Minibinder mutations against a FadR family regulator

A methionine sits on a helix of the target, flanked by a lysine and an arginine, so that a greasy patch lies right beside positive charge. The target is a FadR family transcriptional regulator from Micrococcales, and the binder is a helical miniprotein of 72 residues. All structures here are models, and every reported effect on binding comes from a calculation on the interface rather than from an experiment.

Target sequence: MRHNGEVPQLPQTEPEAGVPSRLRNAVFQAVADEGKAALVERRLSVAINRGVLQAGERLPPESELAKSLGVSPVTVREALVLLRQRGLVTTKRGRGGGSFVTAGADPASHAADELASTSRTALRDLAAHYFAVTAGCLELAASRAAPSEVDAIRSRLTAFGGNLTPNTDGQVVQPTPAQWRHVADDVVVELCALGQSVRLTKEQMRVQSEVSPLLGLLAVDSSEREVQRGEILKLVDEVERGDVAGARETLRSTMLDVVGRLEEKRRLLTEQ

Starting binder: MSIEEKAEKLVEEMKKRGPADKLSGRISDEKLLIFAERAIRHFFDDDDFSSFISFFLSFSSSVLTALYNLLN

Co-folded model of the target and the binder:
Amino acid sequence: MRHNGEVPQLPQTEPEAGVPSRLRNAVFQAVADEGKAALVERRLSVAINRGVLQAGERLPPESELAKSLGVSPVTVREALVLLRQRGLVTTKRGRGGGSFVTAGADPASHAADELASTSRTALRDLAAHYFAVTAGCLELAASRAAPSEVDAIRSRLTAFGGNLTPNTDGQVVQPTPAQWRHVADDVVVELCALGQSVRLTKEQMRVQSEVSPLLGLLAVDSSEREVQRGEILKLVDEVERGDVAGARETLRSTMLDVVGRLEEKRRLLTEQ
Amino acid sequence: MSIEEKAEKLVEEMKKRGPADKLSGRISDEKLLIFAERAIRHFFDDDDFSSFISFFLSFSSSVLTALYNLLN
Repeated sequence: MRHNGEVPQLPQTEPEAGVPSRLRNAVFQAVADEGKAALVERRLSVAINRGVLQAGERLPPESELAKSLGVSPVTVREALVLLRQRGLVTTKRGRGGGSFVTAGADPASHAADELASTSRTALRDLAAHYFAVTAGCLELAASRAAPSEVDAIRSRLTAFGGNLTPNTDGQVVQPTPAQWRHVADDVVVELCALGQSVRLTKEQMRVQSEVSPLLGLLAVDSSEREVQRGEILKLVDEVERGDVAGARETLRSTMLDVVGRLEEKRRLLTEQ
Repeated sequence: MSIEEKAEKLVEEMKKRGPADKLSGRISDEKLLIFAERAIRHFFDDDDFSSFISFFLSFSSSVLTALYNLLN
């Protein structure tokens, strides 16, 4: 007669299927260590892709980076090797030397490389995660946000994309793709924060930053940027009206289109 | 670092970095420190704190204002 502990068991087919054994092993498993160098490289590459570290900018010396990041100098050197391999950082020797963000760093080219190396399963999983978190935030915002708060967000988005001021030569200067992505991300994060959920806002900020470079690949020219602007304005309008179902459906439809277009772009990149 | 030391460091960085400078100029130093402490308590994981500062301060002043209102 087998011992049935406090945990129910299926009849006789799994003698070691106790929940505690597998869960205990997971609890006491070593913390996943994907390498501190890879973590540092990822965080610096995100900063470069978002323009926080600008093309041509000098990075702090390796010892200062190690201190600031809370890692060893060896870890920083390894991360810088990874960044150089990806073309995001260059090194100069001698007086005035150091590590610099590559002068020709192109966030779109880096994002294309990341897309090409991302599995279709991982891409769809990222999109599902983004949808679930962002839809939850927008549904709460539609129920909780003051109309004046939503209108302020619309005004910032409209002013950026709608009423550009001519430069000194009388020409209207269009936003760069990077400027657009920064504004678009900010608007979505702001709108989501109006849902008044600290936990969901934390998760949304993270997943927005993960998806942002990929959304940038779908906003290279001005007509593509206007499509994205129209989609965000529709979400803003739906939240302002309290249209919970509309906001969810608009986001679902947008993300299905985004995934489809990214999968096609990935296919074209991997055929070369 | 204690949470108080982290909050002081975050405030120091907010006053230095472009978009965050606008928020730091609109509220008192006392309120800014309380905001920084709350942001750390709610948004900072077991990640590297310097990386958290860089990520958090990559957002515009309008986002940081929205987060300030969220945490109040």

The methionine is target M205. In the starting model, binder F55, F59 and L67 pack against it, while binder H42, F43, L70 and L71 gather around target V198. Polar contacts border this patch, with target R43, R50, K202 and R206 supplying positive charge and target D186 and E190 negative charge. Each mutant is made from the template, meaning the best design so far, and is compared with it. All mutations are in the binder.

With D48→M/S62→N in place, the binder is predicted to underperform the template. In the loop before helix 3, methionine keeps the aspartate's contact with target L69 and also reaches target V40. On helix 4, asparagine still rests against target R156 but loses the serine's hydrogen bond to target E190. That loss may outweigh the added packing, though the two mutations are not tested separately.

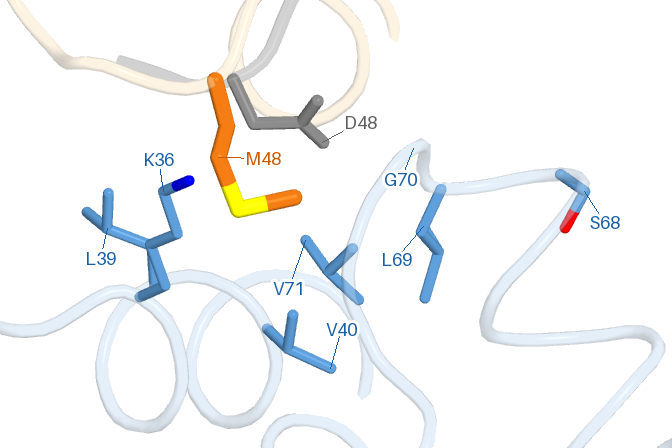
D48→M near target V40 and L69, with the old side chain in gray, the new one in orange and target residues in blue. In every panel, a dashed line is a polar contact in that particular model; only those that persist from model to model count as bonds in the text.

The S50→D mutant shows essentially unchanged binding in the model. Binder S50, on helix 3, lies against target S68, whereas the aspartate has no lasting contact with the target. The serine's contact therefore seems to contribute little. The template stays as it is.

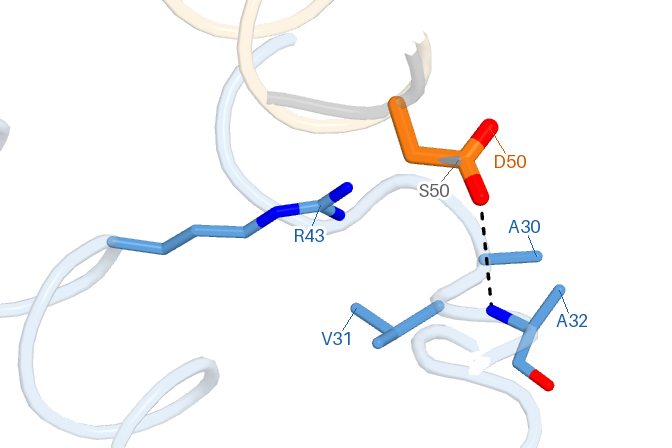
S50→D near target A30, V31, A32 and R43, with the old binder laid onto the new pose.

As a result of D45→Y/L67→Y, predicted affinity drops sharply. In the template, binder loop residue D45 forms salt bridges with target K202 and R206, and L67 on helix 4 packs against target M205. The mutant cannot be placed reliably, so its contacts are unknown. Tyrosine removes the charge at one position and adds bulk and a hydroxyl at the other, and either could be responsible.

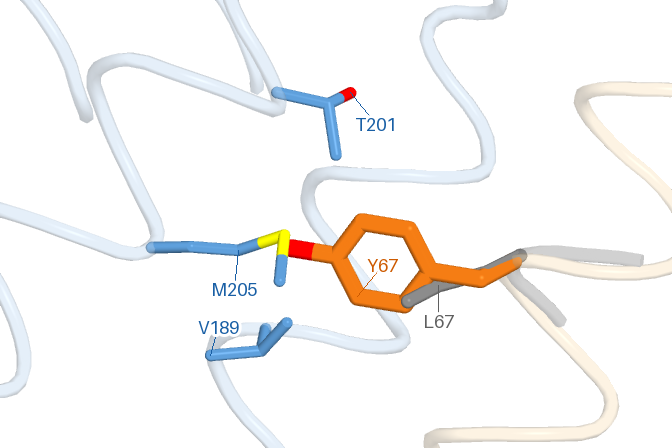
L67→Y near target V189, T201 and M205, with the mutant laid onto the template's pose.

With S60→E, the modelled binder falls short of the template. Binder S60, in the loop before helix 4, hydrogen bonds to target D186. Glutamate gives this up, instead forming a salt bridge with target R50 and packing and hydrogen bonding against target H182. The new contacts look attractive but do not compensate. A short hydroxyl side chain probably suits D186 better than a longer one that cannot donate a hydrogen bond to it.

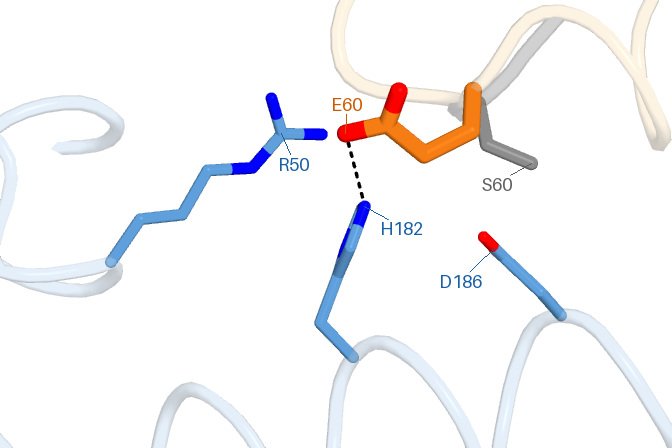
S60→E among target R50, H182 and D186, with the old binder laid onto the new pose.

The S50→N/V63→H mutant shows greatly reduced binding in the prediction. It has no dependable pose to compare with the template, where binder S50 touches target S68 and V63, on helix 4, packs against target D186 and E190 while its backbone hydrogen bonds to E190. Since position 50 tolerates aspartate, suspicion falls on fitting an imidazole into the valine's place, but this mutant does not prove it.

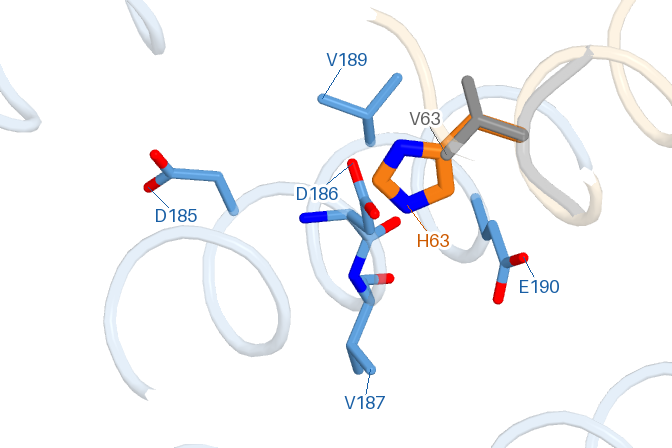
V63→H near target D186, V189 and E190, with the mutant laid onto the template's pose.

Following D48→S/S58→I, computed affinity falls steeply. Binder D48 had packed on target L69, and S58, on helix 3, had hydrogen bonded to target R50. Isoleucine cannot make that side-chain bond, and serine at 48 loses both length and charge. The mutant settles into no trustworthy arrangement, and the cost cannot be divided between the mutations.

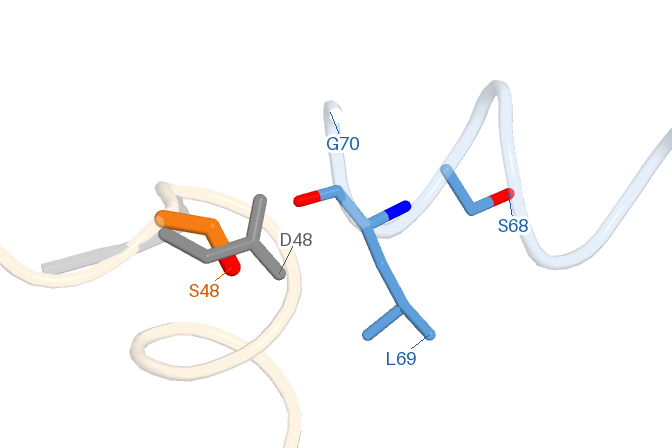
D48→S near target S68, L69 and G70, with the mutant laid onto the template's pose.

With D48→W alone, the binder is expected to perform far below the template. A large hydrophobic ring might seem a natural partner for target L69, which the aspartate touches, yet the model no longer places the binder with any certainty. The indole may be too bulky for this loop position, although there are no reliable contacts to confirm that.

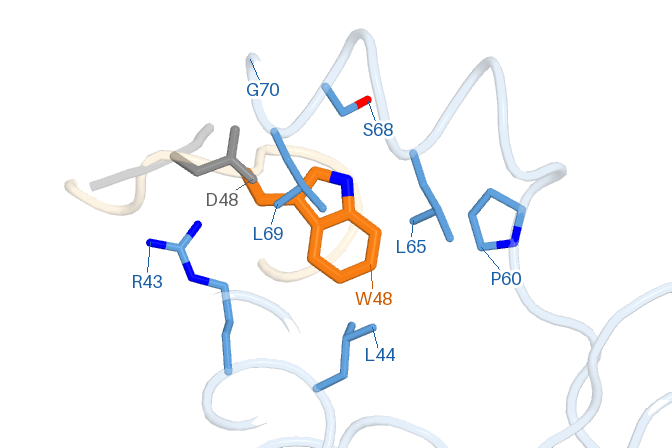
D48→W among target R43, L44, L65, S68 and L69.

The M14→L/F55→W mutant shows improved predicted binding. Position 14, on binder helix 1, has no consistent target contact as either residue. On helix 3, tryptophan keeps the phenylalanine's packing on target M205 and R206 and adds a hydrogen bond to target S209, and the pose shifts. An indole offers a broad face to methionine and arginine as well as an NH for a nearby hydroxyl, which makes it the likelier source of the gain, though an indirect effect of L14 is not excluded. Both mutations carry forward into the new template.

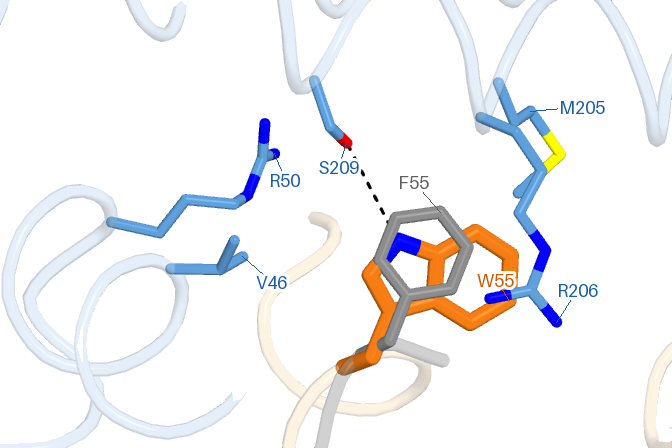
F55→W beside target M205, R206 and S209.

As a result of S58→D, modelled affinity decreases. In the new template, binder S58 only grazes target R50, and aspartate turns this into a salt bridge. However, the binder moves, losing the hydrogen bonds from its F43 backbone to target R206 and from W55 to target S209. The local gain appears to be paid for elsewhere in the interface.

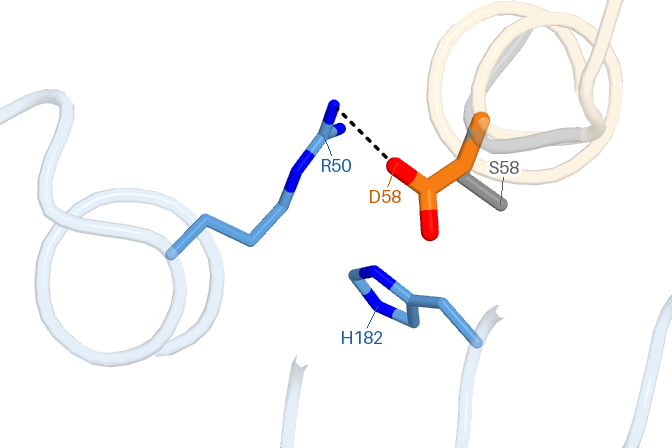
S58→D near target R50 and H182, with the old binder laid onto the new pose.

With S60→R in place, the binder is predicted to trail the template by a wide margin. Arginine looks complementary to target D186, but it only packs against that residue, with neither a salt bridge nor the serine's hydrogen bond, and the pose shifts. Long side chains of both charges have now done worse here, which suggests that size and hydrogen-bond geometry matter more than charge.

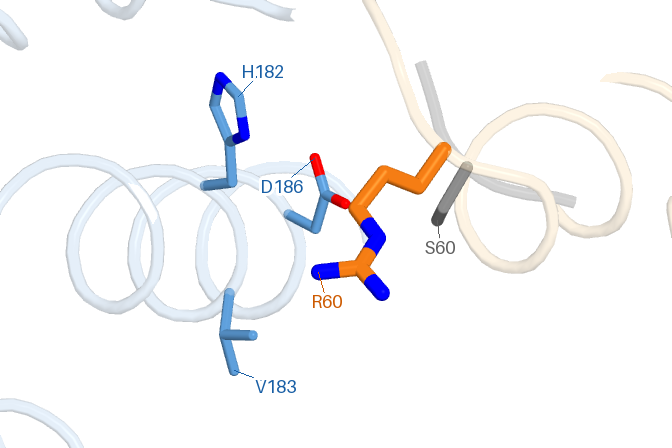
S60→R beside target H182, V183 and D186.

The S62→L mutant shows reduced binding in the calculation. Leucine packs on target R156 but cannot replace the hydrogen bond from binder S62 to target E190. The earlier asparagine lost the same bond, and this single mutation supports the inference that touching R156 is a poor substitute for it.

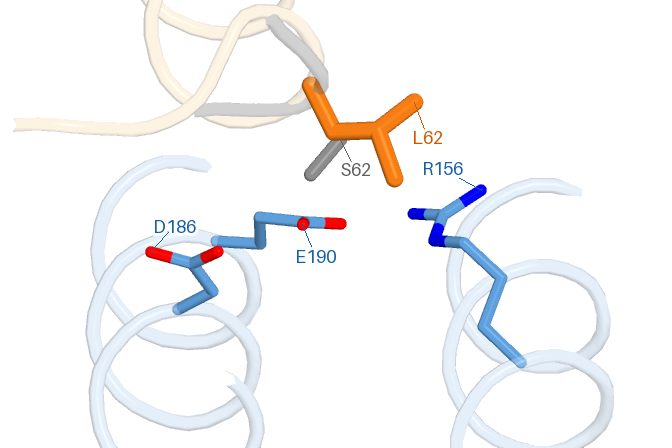
S62→L among target R156, D186 and E190.

After S60→H/L67→F, expected affinity decreases greatly. The template's S60 bond to target D186 and L67 packing on target M205 are both at stake, and no credible pose emerges. Each mutation replaces a smaller side chain with a ring. Position 60 already appears intolerant of larger residues, so phenylalanine at 67 cannot be judged on its own.

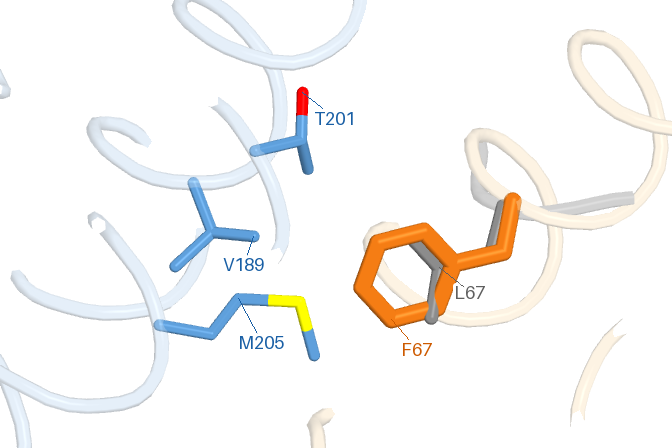
L67→F near target V189, T201 and M205, with the mutant laid onto the template's pose.

With L70→T, the binder does far worse than the template in the prediction. Binder L70, near the end of helix 4, packs against target Q196, V198 and T201, and the mutant's placement is too uncertain to read. Threonine is shorter, more polar and less favorable in a helix, so it probably cannot cover this surface as leucine does.

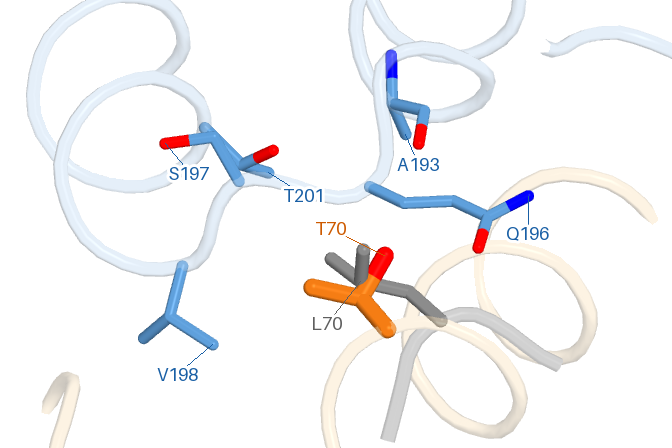
L70→T near target Q196, V198 and T201.

The L70→D mutant shows much weaker computed binding. Again the leucine's packing on target Q196, V198 and T201 gives way to an unresolved pose. Aspartate would put a charge against a largely nonpolar patch. Together with threonine, it suggests that this position needs the reach and hydrophobicity that leucine supplies.

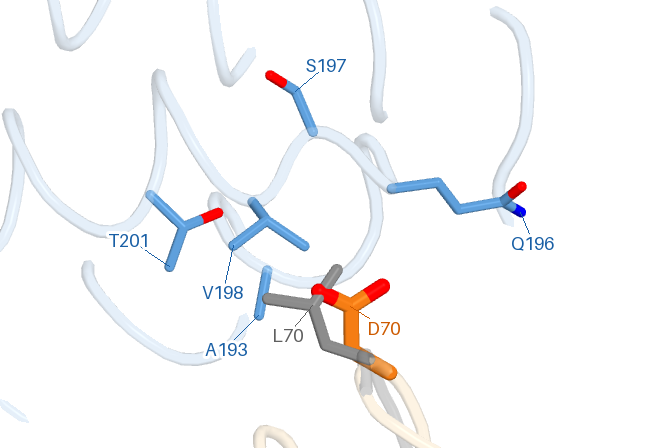
L70→D near target Q196, V198 and T201, with the mutant laid onto the template's pose.

As a result of F52→E, predicted affinity increases. The phenylalanine on binder helix 3 has no persistent target contact, whereas glutamate forms a salt bridge with target R206. Binder F43 also gains packing on target T201. The likely benefit is that an unengaged position now complements a positive charge without displacing an existing partner of the target. This mutant becomes the template.

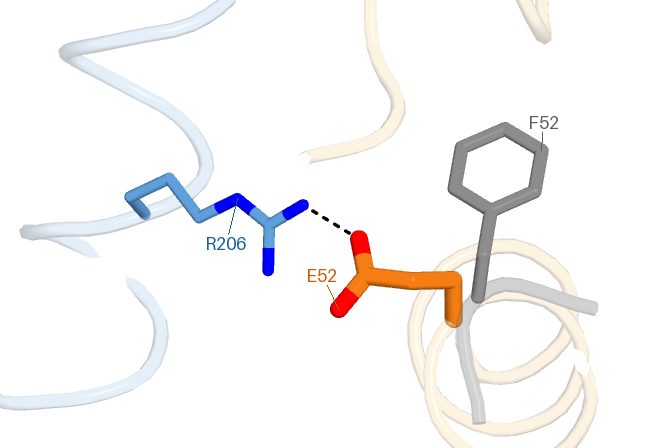
F52→E beside target R206.

With K9→I/D48→N in place, the modelled binder roughly matches the template. Neither position 9, on binder helix 1, nor position 48 holds a regular target contact before or after. D48 is by now no longer packed against target L69, which may be why a similarly sized neutral residue makes little difference. Neither mutation is kept.

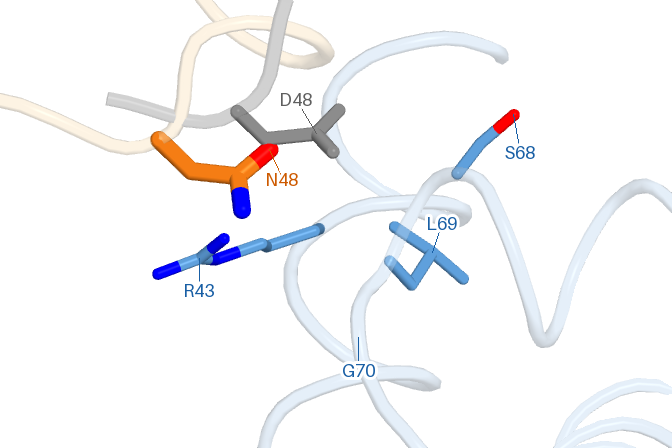
D48→N near target R43, S68, L69 and G70.

The best design overall carries M14→L/F52→E/F55→W. It is predicted to bind far better than the starting binder, and its interface is modelled with confidence.

Final binder: MSIEEKAEKLVEELKKRGPADKLSGRISDEKLLIFAERAIRHFFDDDDFSSEISWFLSFSSSVLTALYNLLN

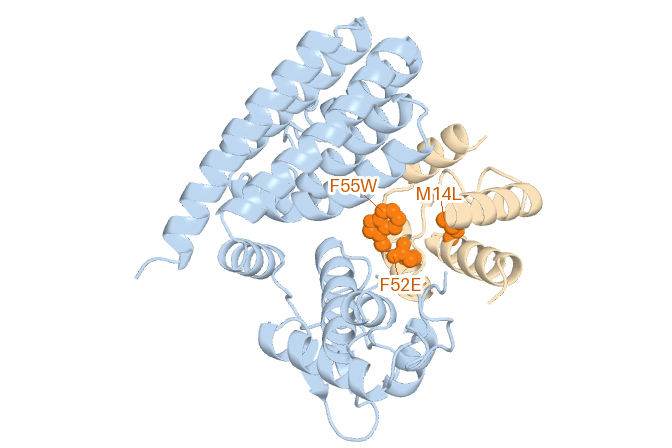
The final complex, with the target in pale blue, the binder in pale orange and side chains that differ from the start as orange spheres.

The predictions favor a hydrophobic center over target M205, V198 and T201. Binder F43, W55, F59 and L67 cover M205, while H42, F43, L70 and L71 surround V198. The clearest requirement is at 70, where leucine is strongly preferred to short polar residues. Tryptophan at 55 adds a hydrogen bond to target S209, although it is only tested together with L14. Valine at 63 and leucine at 67 are the safer choices, with the caveat that their ring-bearing replacements appear only in double mutants.

Around that center, the models favor acidic binder residues facing the target's positive charges: D45 toward K202 and R206, E52 toward R206, and D47 toward R43. Of these, only E52 is tested alone. They also favor small hydroxyl side chains, with binder S58 at target R50, S60 at D186 and S62 at E190. The changes to avoid are long side chains at 60, loss of the hydrogen bond at 62, tryptophan at 48, and acids at 58 or 60, whose salt bridges to target R50 come at the expense of existing hydrogen bonds.